The target is a bacterial DUF721 domain-containing protein.

Target sequence: MDKNKPKPIGEILNNVLKKVGVYENFKIQSNWEQIVGKEIASVTDPLLIESGTIEIRVKNTIWKRELDSMSDAIIKEINVFLGKKIVNKIVFKIGLRRRRT

Starting nanobody (both chains are numbered sequentially): QVQLVESGGGLVQAEGSLRLSCLVSGDFVFLYPMGWYRQAPGKQREFVARISIGDRTEYADSVRGRFTISKDNSKKTLYLQMGSLQPEDTAVYYCRLESSSGYWGQGTQVTVSS

Computed backbone of the complex, before any changes:
Amino acid sequence: MDKNKPKPIGEILNNVLKKVGVYENFKIQSNWEQIVGKEIASVTDPLLIESGTIEIRVKNTIWKRELDSMSDAIIKEINVFLGKKIVNKIVFKIGLRRRRT
Amino acid sequence: QVQLVESGGGLVQAEGSLRLSCLVSGDFVFLYPMGWYRQAPGKQREFVARISIGDRTEYADSVRGRFTISKDNSKKTLYLQMGSLQPEDTAVYYCRLESSSGYWGQGTQVTVSS
């Protein structure tokens, strides 16, 4: 079997249509403060969108609890920014921010 | 506990201006979207303006261009600047925290005379 066979272009397009691509993840990550505002951005990072779910790193359990109660508002702002309805669920994960103070 | 207290209502002549304030208490309150609603006598309560997370604003068509919603996090106050007021703007104005439970203030009367 030839394992080097290129995939049909229709299969590639279908995979993109089913999942948020690298471009949409990049746009959200690059514009996070604009999307959610300075206070929420200071305690969160968007991680990855896959199959309509966005993972968001959050500073601690206190913030996770508060942001869970705002999930619908956050989802709305993301989709407004993207100009299309891509995200329908958030998963918050607690973690340390390592890139900046 | 969340509390919302409106003020700044009163009697004003047509084409006049008023600024409503909503003093808000409670932890994390200013992270939620907040809005203004109004209820004229004999009518259902209707949306006026909203400020979302990220500070995007929305307005009812009837007030767009005349009213401006804003907030000041340091003063824990939501504002509605109302300009070019008309008799049809006469109503009790309510501030609301747009959480799943939805908290309302007690309202402030705005009366616009011709």
């Amino acid at each position: 079997m030839d394992k080097n066979k290129p995939k049909p272009i229709g299969e590639i397009l279908n995979n993109v249509l089913k999942k948020v691509g690298v471009y949409e993840n990049f746009k959200i990550q690059s514009n996070w403060e604009q999307i959610v505002g300075k206070e929420i951005a200071s305690v969160t990072d968007p991680l990855l969108i896959e199959s309509g779910t966005i993972e968001i790193r959050v500073k601690n359990t206190i913030w996770k609890r508060e942001l869970d109660s705002m999930s619908d508002a956050i989802i709305k702002e993301i989709n407004v920014f993207l100009g299309k309805k891509i995200v329908n669920k958030i998963v918050f994960k607690i973690g340390l921010r390592r890139r900046r103070t | 506990q969340v509390q919302l207290v409106e003020s700044g209502g009163g009697l004003v002549q047509a084409e006049g201006s008023l600024r409503l304030s909503c003093l808000v208490s409670g932890d994390f309150v200013f992270l939620y979207p907040m809005g203004w609603y109004r209820q004229a006598p004999g009518k259902q309560r209707e949306f006026v303006a909203r400020i979302s997370i990220g500070d995007r604003t929305e307005y009812a068509d009837s007030v767009r261009g005349r009213f401006t919603i804003s907030k000041d996090n340091s003063k824990k106050t939501l504002y509605l600047q109302m300009g070019s007021l008309q008799p049809e703007d006469t109503a009790v104005y309510y501030c609301r925290l747009e959480s799943s439970s939805g908290y309302w203030g007690q309202g402030t009367q705005v009366t616009v005379s011709s």

All structures and binding effects described here are computed predictions, not measurements.

The binder's Arg56, in CDR2, forms a salt bridge with target Glu77, rests against Val80 and lies near the like-charged Lys76. What happens if a round swaps Arg56 to Gly?

The modelled interaction gets much weaker, and the starting design remains the baseline. No reliable pose emerges. Glycine offers neither charge nor a side chain, so the arginine probably serves as an anchor.

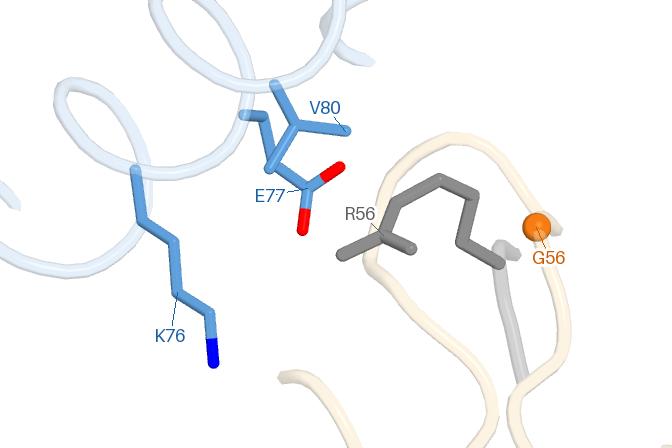
Arg56 to Gly beside target Lys76, Glu77 and Val80, with the old side chain gray, the new one orange and target residues blue. The close-ups each come from a single predicted structure, whose polar contacts are dashed; a bond that most other predictions lack is treated as absent in the text.

Binder Ile53, also in CDR2, sits against target Val36, Ala73, Ile74 and Glu77. How does Ile53 to Phe fare?

The modelled interaction stays about the same, so isoleucine is kept. Phenylalanine retains those contacts and adds target Ile40 and Met70. This largely hydrophobic patch seems to accommodate a ring here without rewarding it.

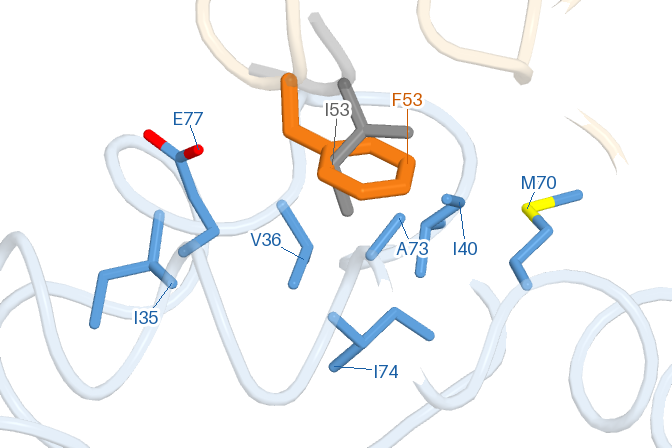
Ile53 to Phe among target Val36, Ile40, Met70, Ala73, Ile74 and Glu77.

The binder's Asp55, in the same loop, has no lasting contact with the target. What does Asp55 to Gly do?

The modelled interaction gets stronger, and this design becomes the baseline. Glycine makes no steady contact either, so contacts do not explain the gain. It may ease the loop's turn, or help by removing a negative charge from a loop that faces target Glu77.

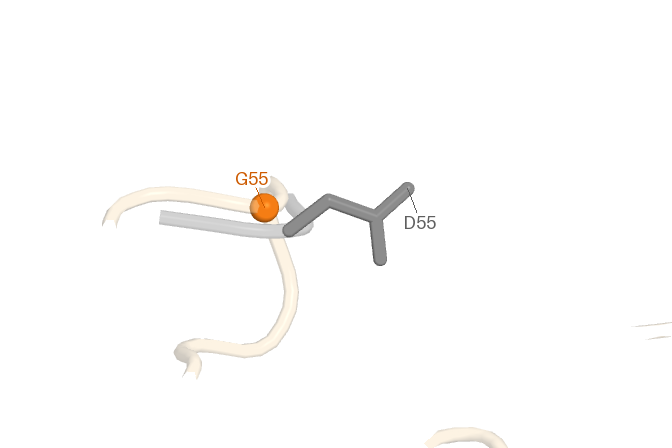
Asp55 to Gly, with no target residue near enough to draw.

In CDR1, binder Leu31 leans on target Glu39, Trp63 and Met70. What follows from Leu31 to His?

This swap weakens the modelled interaction and is dropped. Histidine only grazes target Glu39, Ile40 and Met70 and loses Trp63. Binder Ile53 picks up target Ile40, and binder Ser100 makes a backbone hydrogen bond with target Ser69, but these apparently cannot replace leucine's nonpolar fit.

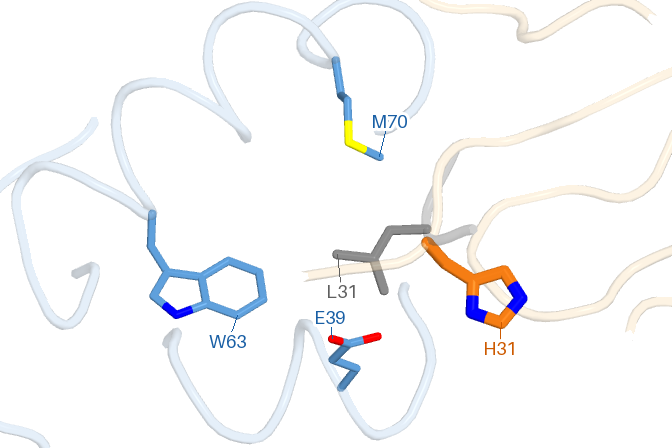
Leu31 to His near target Glu39, Trp63 and Met70.

In the baseline, Ser52 of the binder's CDR2 hydrogen-bonds to target Glu77. What is the effect of Ser52 to Asn?

A stronger modelled interaction results, and Asn52 joins the baseline. It lies against Glu77 without the hydrogen bond, while binder Ile53 trades Glu77 for target Met70. That shift toward a nonpolar partner may account for the gain.

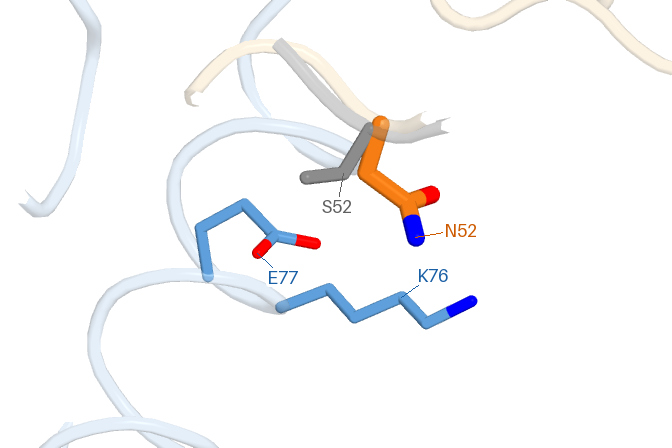
Ser52 to Asn next to target Lys76 and Glu77.

Binder Ile53 now contacts target Val36, Met70 and Ala73, and its neighbour Gly54 brushes the target from Gln34 to Gly37. What about Ile53 to Leu with Gly54 to Ser?

Together they make the modelled interaction weaker, and neither is kept. Leu53 touches target Val36, Ile40, Ala73, Ile74 and Glu77, and Ser54 hydrogen-bonds to Glu77. However, both Leu53 and binder Leu31 are now off target Met70, which may be the cost. The round cannot separate the two swaps.

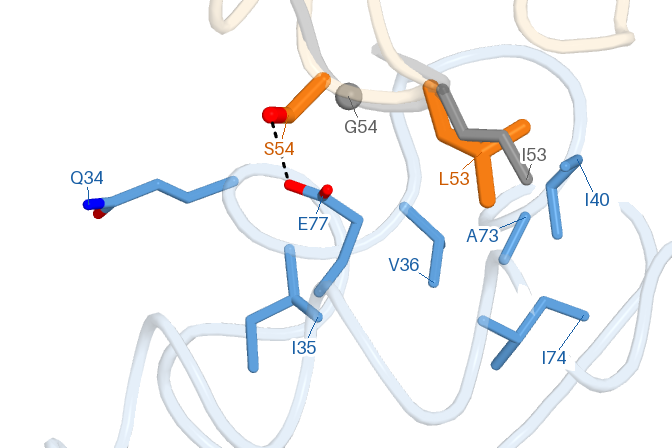
Ile53 to Leu and Gly54 to Ser near target Val36, Ile40, Ala73, Ile74 and Glu77.

The binder's Phe28, in CDR1, nestles against target Ile62, Trp63 and Glu66, while Leu31 covers Glu39, Trp63 and Met70. How do Phe28 to Met and Leu31 to Arg perform together?

The modelled interaction weakens sharply, leaving the baseline unchanged. Met28 finds no steady partner. Arg31 forms salt bridges with target Glu39 and Glu66 but gives up Trp63 and Met70. Charge pairing seems a poor exchange for the nonpolar contacts the pair loses.

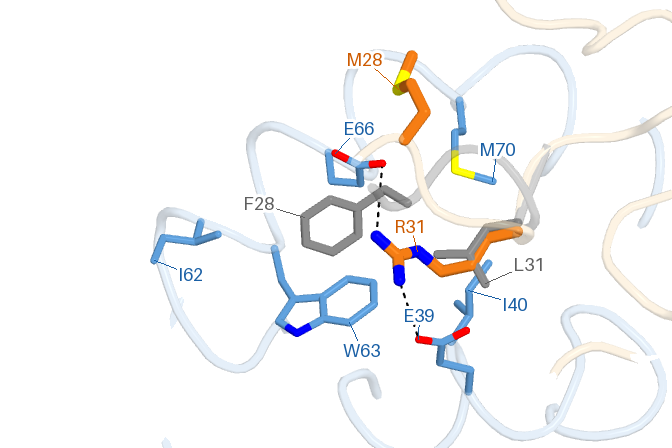
Phe28 to Met and Leu31 to Arg around target Glu39, Ile62, Trp63, Glu66 and Met70.

Binder Gly54 only skims target Gln34, Ile35, Val36 and Gly37. What comes of Gly54 to Asp?

The modelled interaction becomes far weaker, with no dependable pose, and glycine stays. Aspartate may crowd this close approach to the target and bring negative charge too near target Glu77.

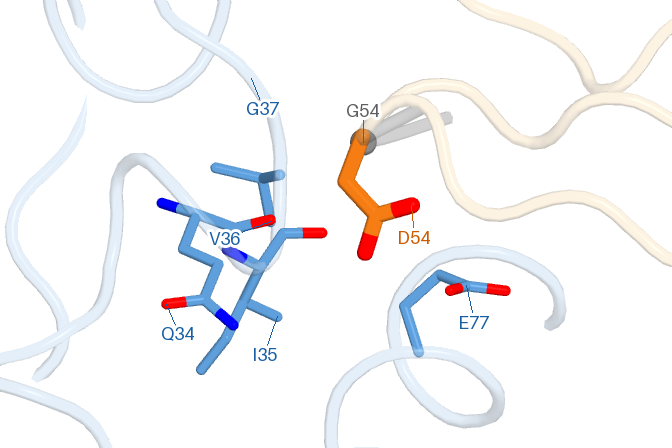
Gly54 to Asp, laid onto the earlier design's pose, beside target Gln34 to Gly37 and Glu77.

Binder Leu31 contacts target Glu39, Trp63 and Met70, and binder Arg56 pairs with Glu77 beside Lys76 and Val80. Where do Leu31 to Glu and Arg56 to Met lead?

They lead to a much weaker modelled interaction and are discarded. The complex has no trustworthy arrangement. Glu31 would face the target's acidic Glu39, and Met56 cannot form a salt bridge, so either could be responsible.

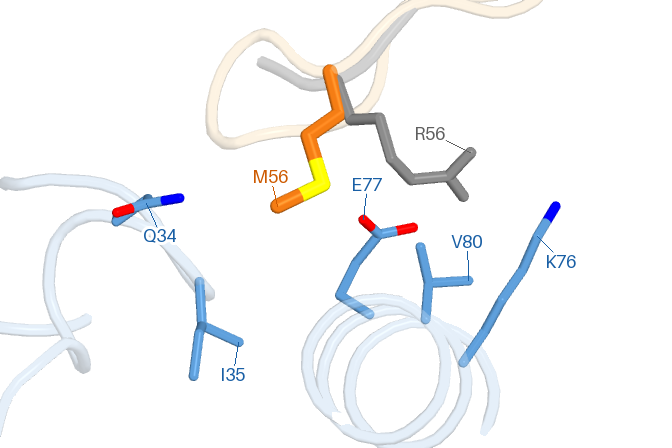
Arg56 to Met, laid onto the earlier design's pose, near target Lys76, Glu77 and Val80.

Tyr32, in the binder's CDR1, hydrogen-bonds to target Ser69 and rests on Met70, while Ile53 touches Val36, Met70 and Ala73. What if a round combines Tyr32 to Phe with Ile53 to Leu?

The modelled interaction gets weaker, so the baseline holds. Phe32 still touches target Ser69 and Met70 but lacks the hydrogen-bonding hydroxyl. Leu53 again leaves Met70 and gains Ile40, Ile74 and Glu77. Both rounds with Leu53 have lost ground, which casts suspicion on it without isolating it.

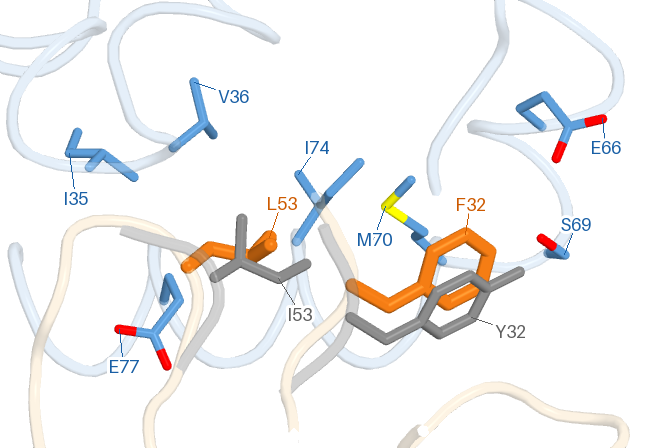
Tyr32 to Phe and Ile53 to Leu near target Val36, Ser69, Met70, Ile74 and Glu77.

The binder's Leu31 and Ile53 share target Met70, with the first also on Glu39 and Trp63 and the second on Val36 and Ala73. How do Leu31 to Phe and Ile53 to Met compare?

The pair greatly weakens the modelled interaction and is set aside. Phe31 keeps only target Glu39, and Met53 touches Val36, Ala73, Ile74 and Glu77. Neither reaches Met70, suggesting that shape matters as well as hydrophobicity.

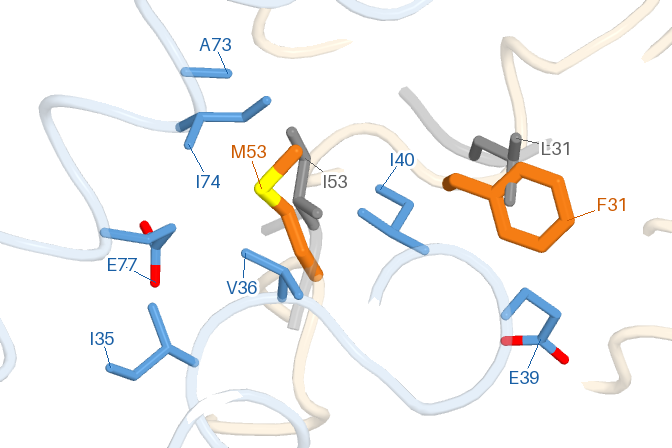
Leu31 to Phe and Ile53 to Met near target Val36, Glu39, Ala73, Ile74 and Glu77.

Binder Tyr32 engages target Ser69 and Met70, whereas binder Met34, also in CDR1, has no steady target contact. What happens with Tyr32 to Asn and Met34 to Leu?

Here the modelled interaction strengthens, and both swaps enter the baseline. Asn32 keeps target Met70 without the Ser69 hydrogen bond, and Leu34 makes no lasting contact. The contacts offer no explanation. The loop may be better supported, but neither swap can be credited alone.

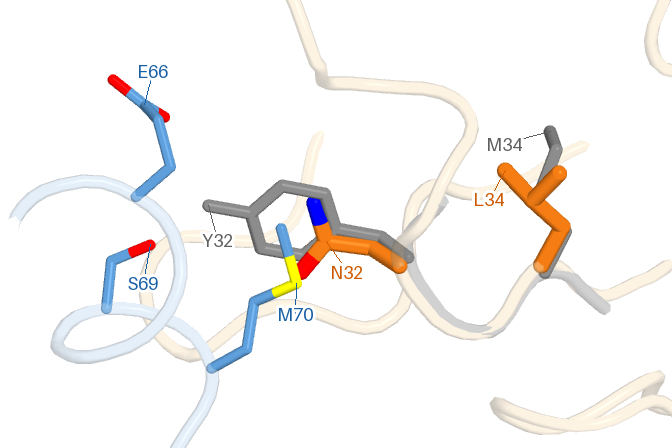
Tyr32 to Asn and Met34 to Leu, with target Glu66, Ser69 and Met70.

Binder Ile53 still sits on target Val36, Met70 and Ala73, with Gly54 just grazing Gln34 to Gly37. What does pairing Ile53 to Phe with Gly54 to Ser bring?

It brings a far weaker modelled interaction, and both are rejected. Phe53 adds target Ile40, Ile74 and Glu77, Ser54 makes only glancing contacts, and binder Asn52 gains a hydrogen bond to Glu77. Phe53 alone was neutral, which points toward Ser54 or the combination, although the baseline has changed since then.

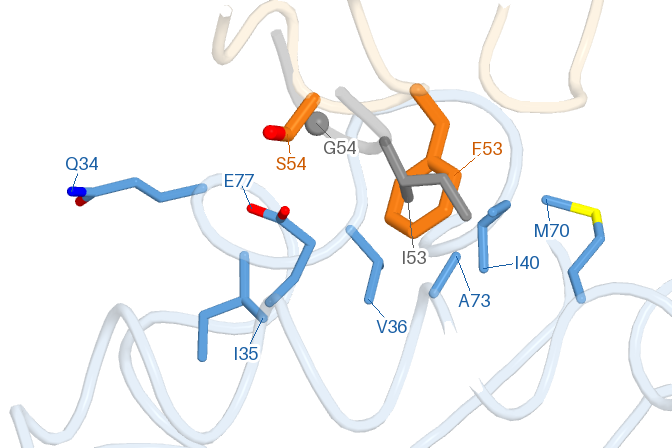
Ile53 to Phe and Gly54 to Ser near target Gln34, Val36, Ile40, Met70, Ala73 and Glu77.

Pro33, in the binder's CDR1, rests on target Ala73. How does Pro33 to Tyr turn out?

The modelled interaction is much weaker, so proline remains. Tyrosine still touches Ala73, and binder Ser100 gains a hydrogen bond to the backbone of target Ser69. But binder Leu31 loses target Glu39, and binder Asn32 loses Met70. Replacing a compact, rigid residue with a bulky one probably displaces the loop.

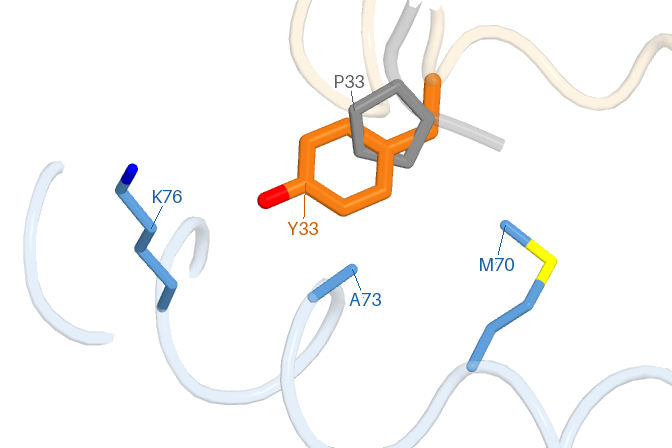
Pro33 to Tyr beside target Met70, Ala73 and Lys76.

Binder Leu31 spans target Glu39, Trp63 and Met70. What is the result of Leu31 to Asn?

The modelled interaction gets weaker, and the swap is not kept. Asparagine hydrogen-bonds to target Glu39 and touches Ile40, while binder Ile53 gains target Ile74 and Glu77. Although similar in size to leucine, the polar side chain abandons Trp63 and Met70, the likely cause.

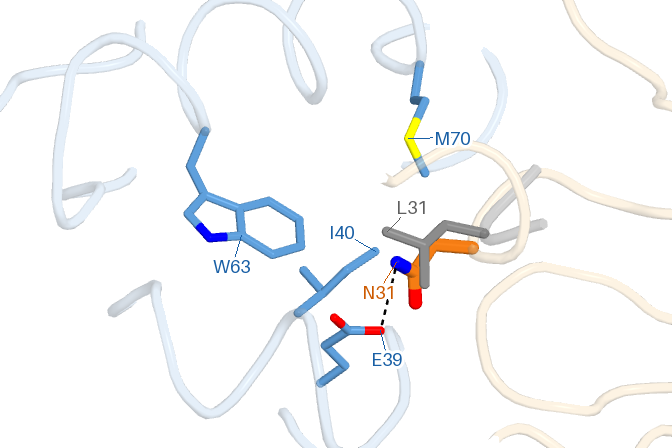
Leu31 to Asn among target Glu39, Ile40, Trp63 and Met70.

The binder's Ile53 lies against target Val36, Met70 and Ala73. What does Ile53 to Arg do?

It leaves the modelled interaction far weaker and is dropped. No convincing pose is found. Even with target Glu77 nearby, burying a charge among these nonpolar residues is probably too costly.

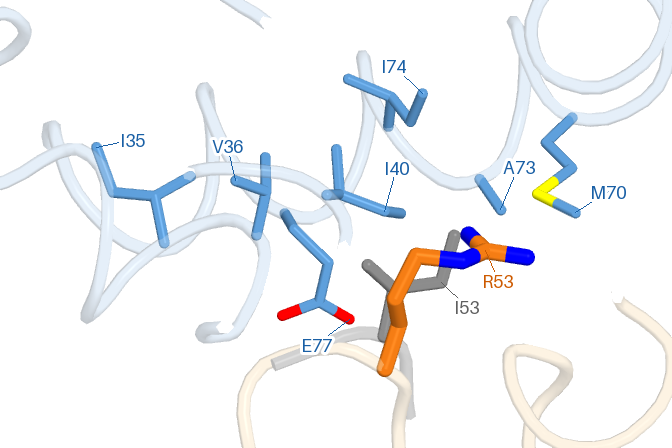
Ile53 to Arg near target Val36, Ile40, Met70, Ala73, Ile74 and Glu77.

With binder Leu31 on target Glu39, Trp63 and Met70, how does Leu31 to Ser fare?

The modelled interaction weakens greatly, and leucine stays. Like asparagine, serine hydrogen-bonds to target Glu39 and touches Ile40 while losing Trp63 and Met70. Being smaller, it presumably leaves more of the site unfilled.

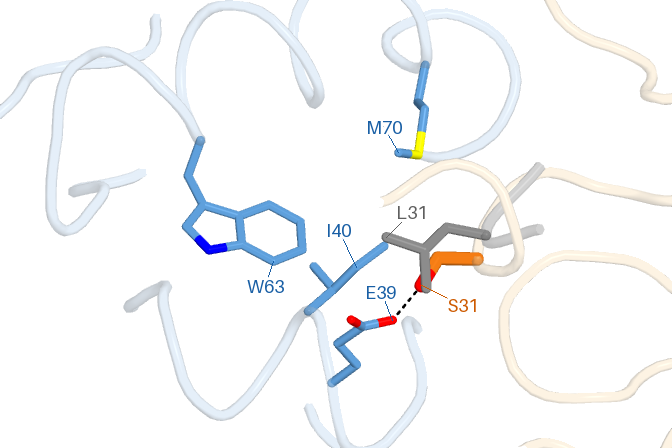
Leu31 to Ser among target Glu39, Ile40, Trp63 and Met70.

Binder Arg56 bridges to target Glu77 and touches Val80, with Lys76 close by. What follows from Arg56 to Asp?

The modelled interaction gets much weaker, and the baseline stands. No reliable pose is obtained. Aspartate could in principle pair with Lys76, but it is short and would repel Glu77. As with glycine, losing arginine's reach and positive charge probably removes an anchor.

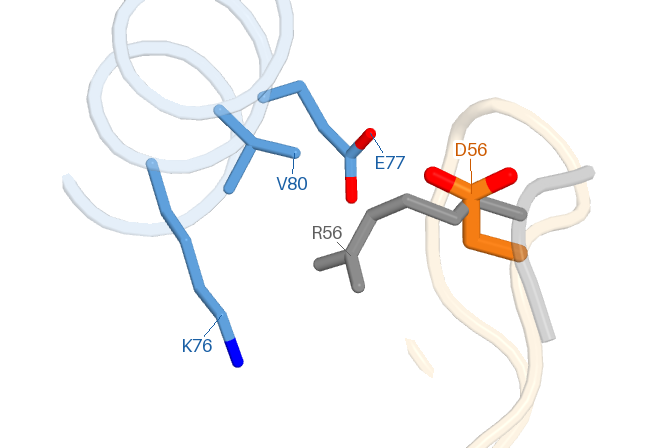
Arg56 to Asp beside target Lys76, Glu77 and Val80.

The best design overall carries Tyr32 to Asn, Met34 to Leu, Ser52 to Asn and Asp55 to Gly. Its modelled interaction is far stronger than the starting design's, and its interface is confidently predicted.

Final sequence: QVQLVESGGGLVQAEGSLRLSCLVSGDFVFLNPLGWYRQAPGKQREFVARINIGGRTEYADSVRGRFTISKDNSKKTLYLQMGSLQPEDTAVYYCRLESSSGYWGQGTQVTVSS

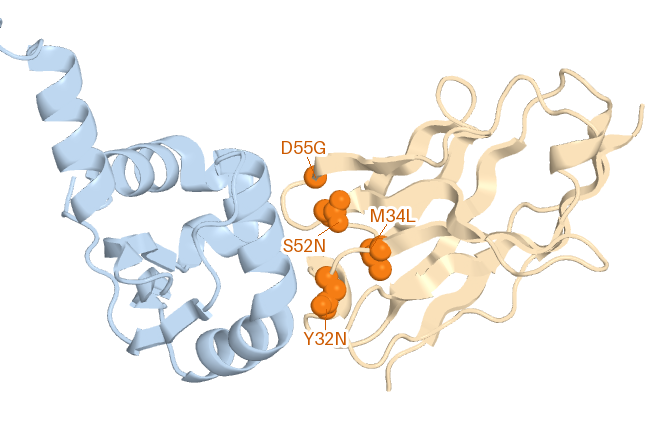
The whole final complex, with the target pale blue, the binder pale orange and side chains that differ from the start as orange spheres.

The predictions favor a binder that covers this target's helical, largely nonpolar surface with well-fitting side chains from CDR1 and CDR2. That means leucine at binder position 31 against target Trp63 and Met70, compact proline at 33 on Ala73, and a hydrophobic residue at 53 on Val36, Met70 and Ala73, where isoleucine is not bettered. Binder Phe28 covers target Ile62 and Trp63, though it is never swapped alone. At the charged edge, they favor binder Arg56 paired with target Glu77, alongside the untested salt bridge from binder Glu58 to target Lys76. They also favor asparagine at binder position 52, glycine at 54 and 55, and Asn32 together with Leu34.

They weigh against polar or charged side chains at binder position 31, arginine at 53, bulk at 33, acids at 54 to 56, and any loss of Arg56. In these models, a new hydrogen bond or salt bridge does not make up for lost nonpolar contact with target Trp63 and Met70.